Mutating a minibinder against a bacterial thioredoxin

The target was thioredoxin from a Berkelbacteria bacterium: MSHVTSVTDAEFSTKVLEASKTKPVVVDFWAEWCGPCVAMAPTLEAVSAQFSDQVSFYKHNVDEQPLSPQQYSVMSIPTLIFFKNGLPASQLVGLVEKETLIKQVEQLIG

The starting design was an 87-residue minibinder: GPNMSLELRFLEEESDGTEVYDVTVRLDGKEARKEVRIRKGKLEELLSSDIKRPVWVQYKAFKDGEEVEVVGRAFNAEELVRVLLSQ

In silico complex, binder last:
Amino acid sequence: MSHVTSVTDAEFSTKVLEASKTKPVVVDFWAEWCGPCVAMAPTLEAVSAQFSDQVSFYKHNVDEQPLSPQQYSVMSIPTLIFFKNGLPASQLVGLVEKETLIKQVEQLIG
Amino acid sequence: GPNMSLELRFLEEESDGTEVYDVTVRLDGKEARKEVRIRKGKLEELLSSDIKRPVWVQYKAFKDGEEVEVVGRAFNAEELVRVLLSQ
């Protein structure tokens, strides 16, 4: 069972922004043909499984869902945006190692 | 005058429909040559005067002394030239 589920432009306000007011949310902006995005997926799944009780994890396909990437100025992928209290709090751009992702998630939790 | 050029040579189509191009770009005396991976049909959209949304392209760049894969966004041919030269 994957702990990283899809989120669409239509769902973004509810599942990401509003939800982040009670439980922080991480969004992976990606595309199926994006080599480094695919390479990061196992790391994201492992970290999401570790923190699923404290943080919600989504992926957002930029080919199929163009509005949110534009709204949040996503210029390259993969990009992880970390949401807390209804707002973007931080981001990681490019392929990242598991330890880097864990550190950022821990900081997001507080 | 504008010294911009964009030359593309189709290399192959991968099994998932991704097209691979050998791309040479030039602007104001700077030149770069990259292999660029782009979704089928998206290059035509990028080069068309009718394009309305960004196109995502994958290429290798040099960052902090290492070669890395980058997937970046371009709205038109000029932006693609600038993106490939900035790497």

The site on the target comprised W33, C34, G35 and P36, where a loop entered a helix; a loop running from V74 to I77; and a patch formed by V62, D63 and P66. All structures and binding outcomes described here were computed, and none was measured.

In the starting model, the binder's fifth strand paired with the target through backbone hydrogen bonds, V71 to target I77 and R73 to target M75. The fourth strand contributed W56 and Q58, while R37 and R39 on the third met target W33. Each trial mutated the best binder so far, called the template.

Trial 1 combined T18I on the second strand with R39L. T18 only grazed target W33, whereas R39 packed against it. With both mutations in the sequence, predicted affinity was about unchanged, and the template was kept. Both new side chains lay against W33, while binder V71 lost contact with target P36. Aliphatic groups apparently suited the tryptophan ring, although a gain at one position could have masked a loss at the other.

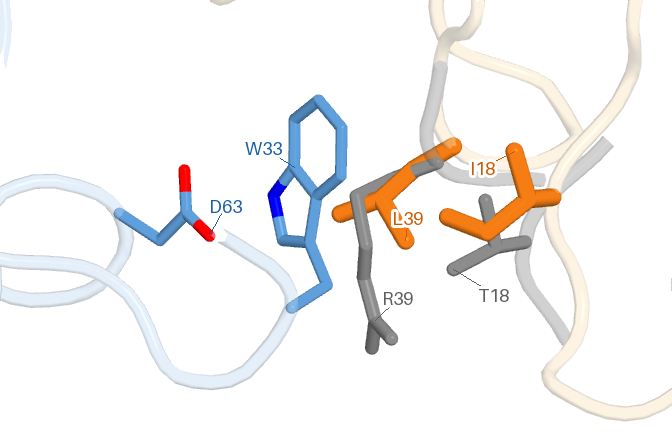
R39L and T18I beside target W33 and D63, with old side chains in gray, new ones in orange and target residues in blue. Only one of the repeated predictions is pictured each time, with dashes for its possible hydrogen bonds; a bond that most other predictions lack is treated as absent in the text.

Trial 2 made E69Q and R73E on the fifth strand, where E69 rested on target P36 and R73 lay along target M75. The variant was predicted to bind far less tightly than the template. It had no reliable placement on the target. Removing one charge and reversing another may have disturbed the pairing strand, but the two effects could not be separated.

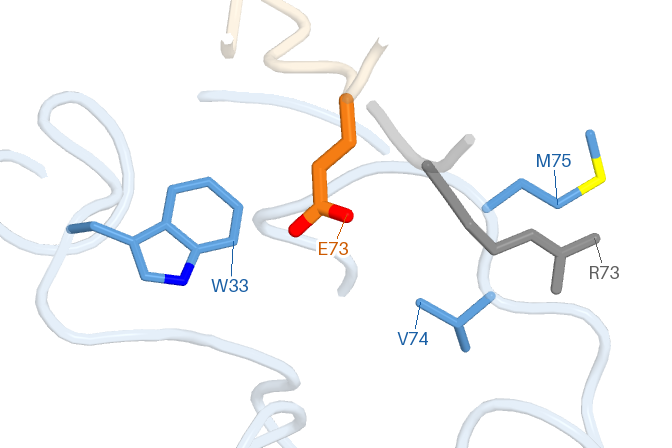
R73E with target W33, V74 and M75.

Trial 3 introduced Q58W, replacing a glutamine that hydrogen-bonded to the backbone of target G35. Its predicted effect was to reduce binding relative to the template. The binder's position became uncertain. Backbone groups at the start of a helix often welcome a polar partner, and a bulky indole probably could not stand in for the glutamine amide.

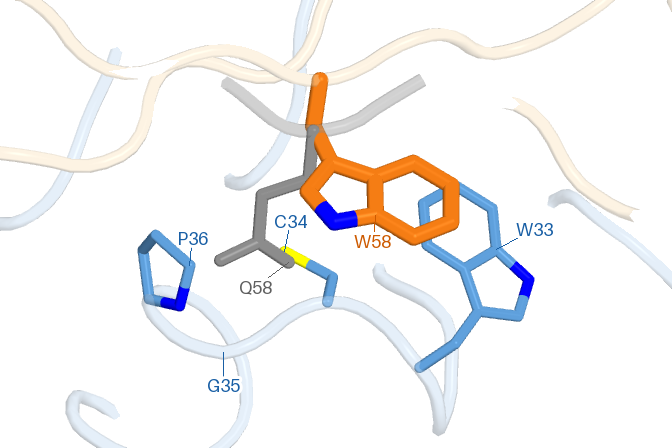
Q58W with target W33, C34, G35 and P36.

Trial 4 paired E69R with V71S. E69 touched target P36, and V71 nestled among target W33, C34, P36 and I77. The model suggested that the pair greatly hindered recognition of the target. No dependable complex emerged. Serine would be a small, polar occupant for that hydrophobic spot, though the charge reversal at position 69 may also have mattered.

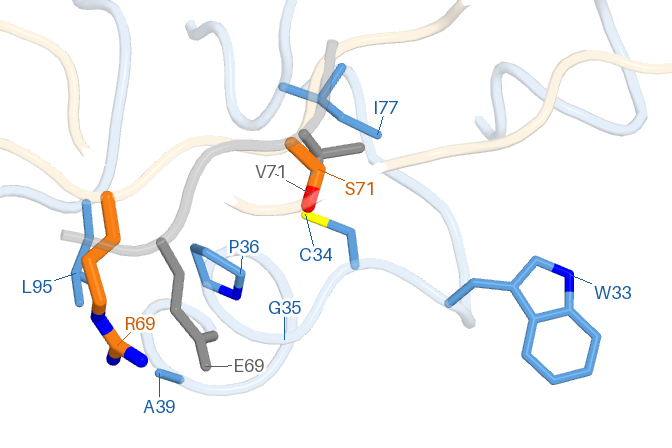
V71S and E69R with target residues including W33, C34, P36 and I77.

Trial 5 tested R39K, exchanging the arginine that lay on target W33 for another cation. The computed binding outlook was negative, and no bound arrangement could be assigned with confidence. Positive charge alone seemed insufficient. Lysine may have covered the ring less well than arginine's flat guanidinium group or the leucine of trial 1.

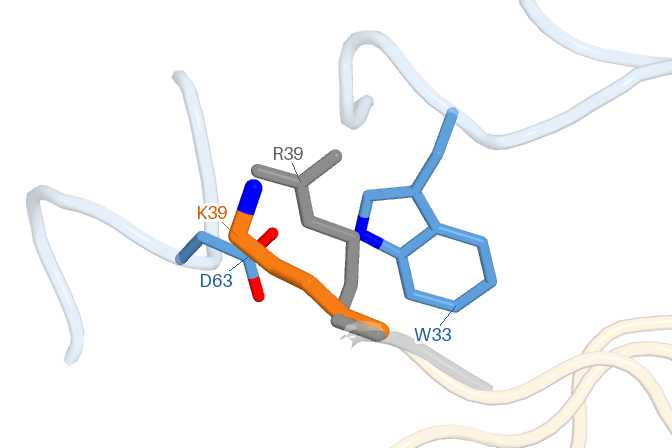
R39K, superimposed on the earlier design's pose, with target W33 and D63.

Trial 6 made T18V and I38V. T18 skimmed target W33, and I38, on the third strand, had no consistent target contact. When binding was modelled, the pair helped, and the variant became the template. V18 now packed against W33, and V38 brushed it. Valine has threonine's shape with a methyl in place of the hydroxyl, which plausibly suited the ring, although a contribution from I38V could not be excluded.

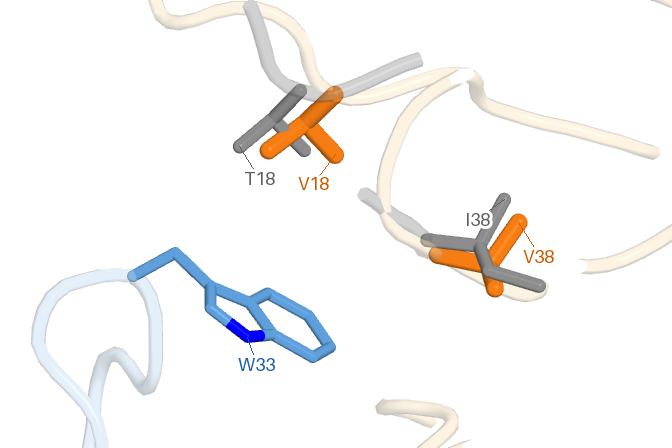
T18V and I38V with target W33.

Trial 7 applied Q58W to this template, in which Q58 both contacted target W33 and bonded to the backbone of target G35. With tryptophan in place, expected affinity was far lower. The model found no trustworthy binding geometry, again suggesting that extra aromatic surface could not repay the loss of the amide.

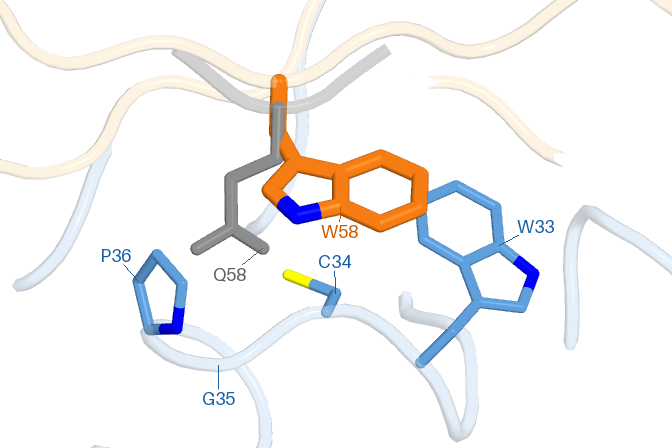
Q58W beside the target segment from W33 to P36.

Trial 8 combined W56L and V71L. W56 spanned target V62 and the loop from V74 to I77, while V71 sat against target C34, P36 and I77. The modelled complex bound far less tightly than that of the template, and its arrangement was unresolved. Both positions stayed hydrophobic, so shape probably mattered: leucine lacks tryptophan's breadth, and is longer and less suited to a strand than valine. Either change could have been responsible.

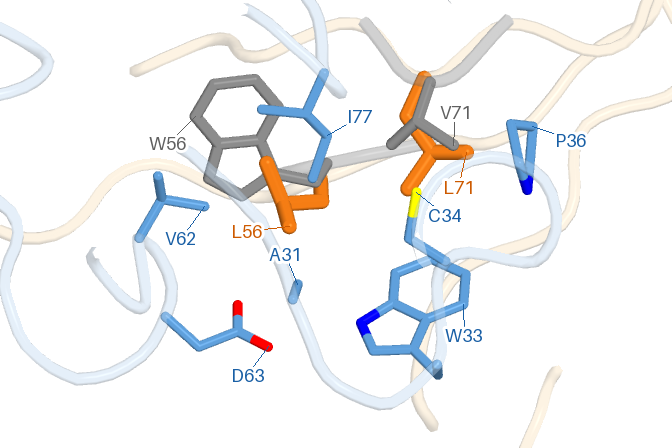
W56L and V71L with target residues including W33, P36, V62 and I77.

Trial 9 made R53M in a loop and G72I on the fifth strand. R53, which had initially rested on target P66, bonded in this template to the backbone of target D63. G72 scarcely reached target M75 and S76. The predicted effect was improved binding, and both mutations were carried forward. M53 settled against target P66, and I72 against S76. Methionine offered a nonpolar partner for the proline ring, and isoleucine may have steadied the strand, but neither was tested alone.

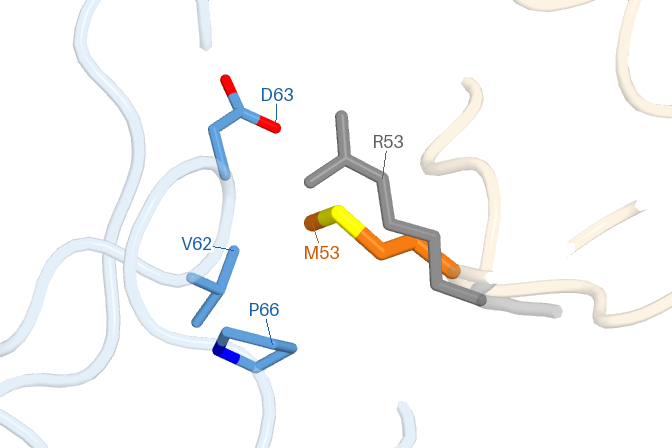
R53M with target V62, D63 and P66.

Trial 10 introduced V18N and V57I. V18 packed against target W33, which V57 on the fourth strand only grazed. The model suggested that these mutations hindered recognition. N18 and I57 made only marginal contact with W33, and a salt bridge that the template had formed between binder R39 and target D63 disappeared. Position 18 seemed to need a nonpolar group to engage the ring, since valine and isoleucine packed there while threonine and asparagine hardly did.

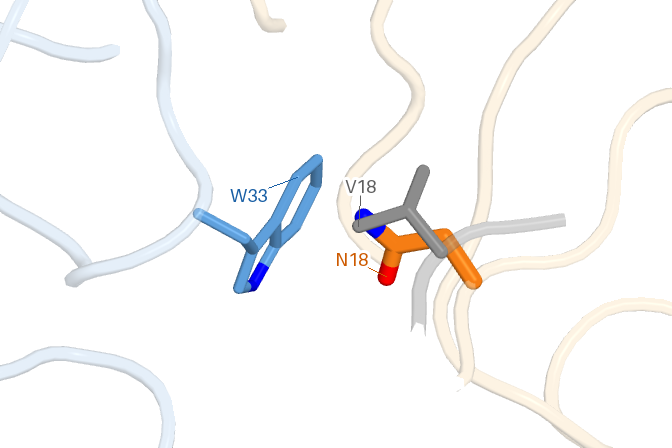
V18N with target W33.

Trial 11 paired R37Q with the reversion V38I. R37 lay against target W33, and V38 touched it lightly. In the computed evaluation, the pair hurt binding. Q37 and I38 only skimmed W33, and binder W56 lost the contact it made with that ring in the template. The shorter glutamine may have left W33 less enclosed, or the reversion may have undone part of the gain in trial 6.

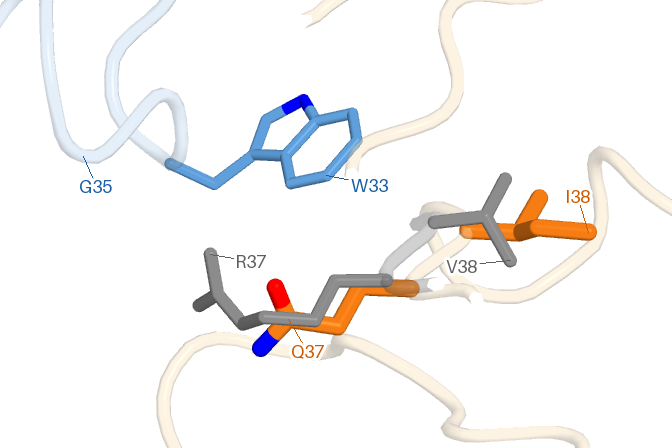
R37Q and V38I with target W33 and G35.

Trial 12 made R37W and W56Q. Both original residues contacted target W33, and W56 also covered target V62 and V74 through I77. Once these mutations were present, predicted affinity was far lower. The binder could not be placed reliably. Losing the broad aromatic face at position 56 was a likely cause, although tryptophan at 37 might also have crowded the site.

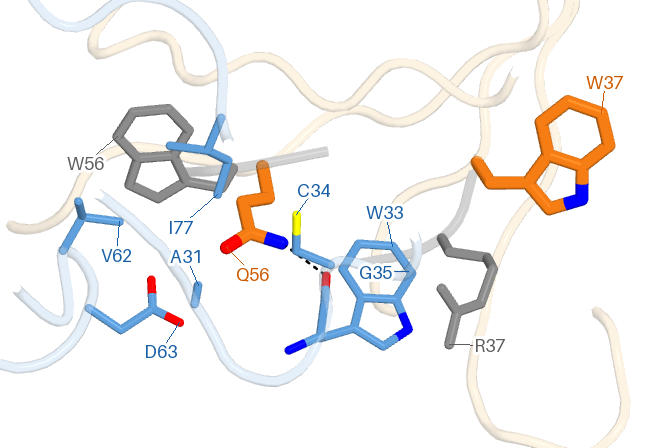
W56Q and R37W with target residues including W33, V62 and I77.

Trial 13 tested Y59F, removing a hydroxyl from a fourth-strand residue with no persistent target contact. The variant was predicted to bind more tightly than the template and replaced it. F59 did not engage the target either, and binder I72 lost its packing against target S76, so the contacts did not explain the gain. An effect within the binder's own fold was possible.

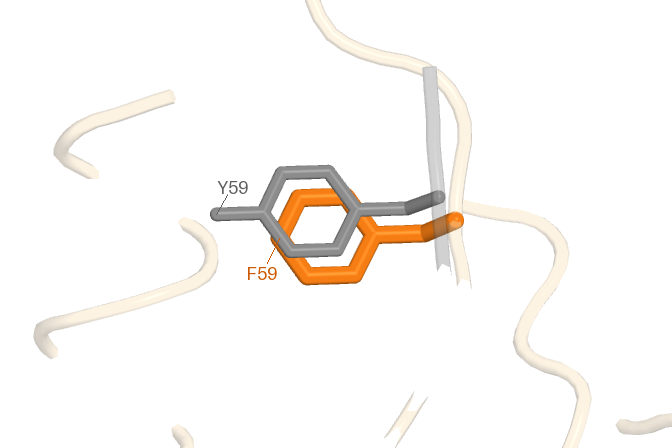
Y59F, with no target residue near enough to be drawn.

Trial 14 placed Q58W in the new template, where Q58 still touched target W33 and bonded to target G35. The modelled effect was reduced binding. This time the complex was well defined, with W58 against target W33, G35 and P36. However, the hydrogen bond to G35 was gone, as was one from binder R37 to the W33 backbone. The added packing apparently did not make up for these polar contacts.

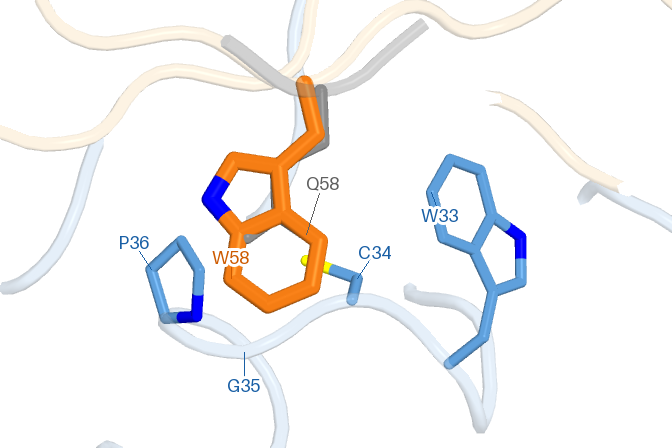
Q58W alongside target W33, C34, G35 and P36.

Trial 15 combined V38E and R73F. V38 brushed target W33, while R73 packed against target M75 and paired with its backbone. The calculations suggested that recognition was severely hindered, and gave no credible bound structure. Glutamate may have been poorly tolerated at a previously hydrophobic position, or the pairing strand may have depended on arginine, which was also removed in trial 2.

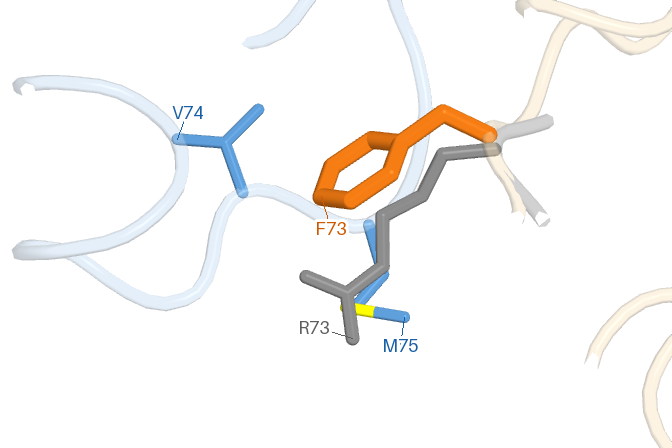
R73F with target V74 and M75.

Trial 16 introduced F75Q in a binder loop that had no regular contact with the target. The predicted binding outlook was neutral, and the template was retained. Q75 likewise stayed out of the interface, which probably explained the tolerance. Binder M53 lost its contact with target P66, hinting that this contact was dispensable.

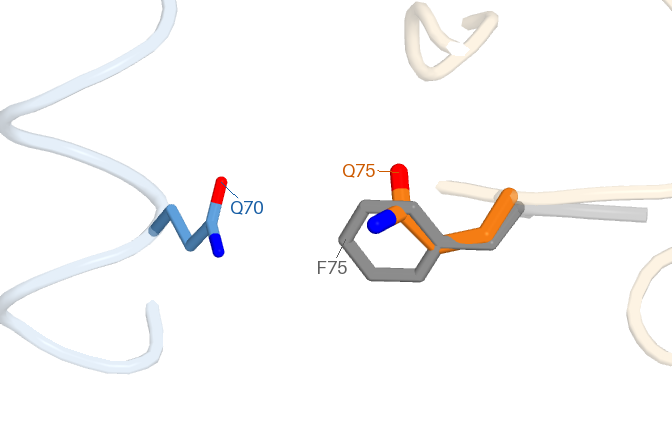
F75Q with target Q70.

Trial 17 made R39I and W56L. R39 lay on target W33 and formed the salt bridge to target D63, while W56 spanned target W33, V62 and V74 through I77. When binding was computed, the pair hurt it greatly. The binder's placement was uncertain. Isoleucine could not keep the salt bridge, and leucine probably left much of the tryptophan's patch uncovered.

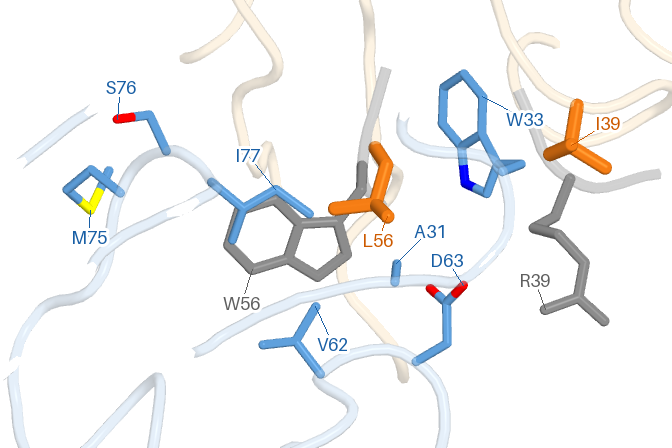
W56L and R39I with target residues including W33, V62, D63 and I77.

Trial 18 paired R39K with V71R. R39 engaged target W33 and D63, and V71 fitted against target C34, P36 and I77. With both mutations, expected affinity was far lower, and no convincing complex was obtained. R39K had already been unfavorable alone, and a long, charged arginine was probably a poor match for the compact nonpolar site around position 71.

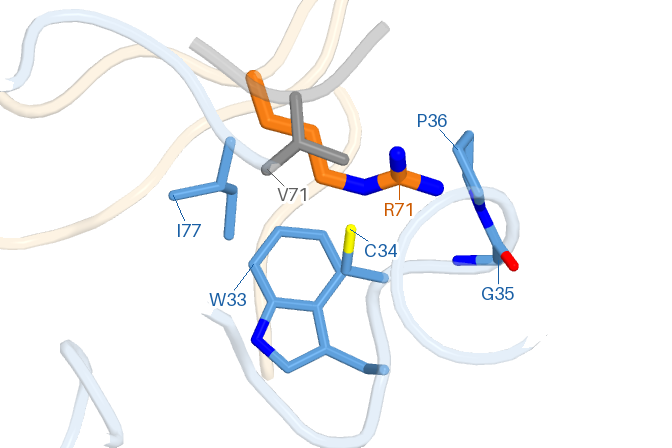
V71R with target W33, C34, G35, P36 and I77.

The best design was the template established in trial 13. It carried T18V, I38V, R53M, Y59F and G72I, had a confidently modelled interface, and was predicted to bind far better than the starting design.

Its sequence was: GPNMSLELRFLEEESDGVEVYDVTVRLDGKEARKEVRVRKGKLEELLSSDIKMPVWVQFKAFKDGEEVEVVIRAFNAEELVRVLLSQ

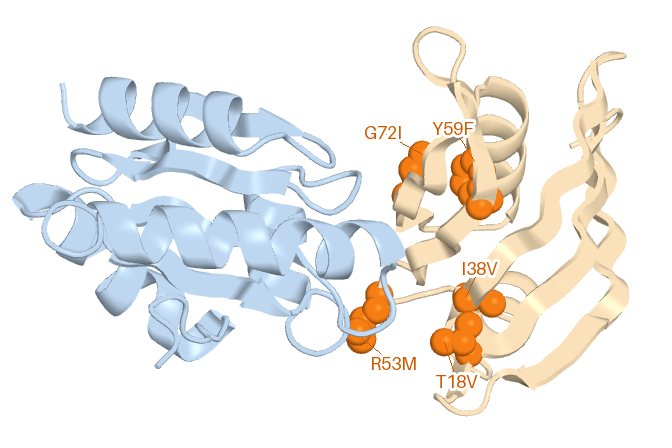
The final complex, with the target in pale blue, the binder in pale orange and side chains that differ from the start as orange spheres.

Overall, the predictions favored a binder that paired a strand with the backbone of target M75 and I77 while surrounding target W33. At the center, they favored a broad aromatic residue at binder position 56, a compact hydrophobic valine at 71, and a glutamine at 58 that bonded to target G35. Around W33, they favored a small nonpolar side chain at binder position 18 and arginines at 37 and 39, the latter also reaching target D63. Binder E69 and R73 flanked the strand pairing, and M53 added a peripheral contact with target P66.

The clearest substitutions to avoid were tryptophan at 58 and lysine at 39, each of which lowered predicted binding on its own. Every variant that altered binder W56, E69, V71 or R73 fared far worse, although always with a second mutation present. The predicted gains came from preserving that center while adjusting the rim and the adjacent strand positions 38, 59 and 72 with nonpolar side chains.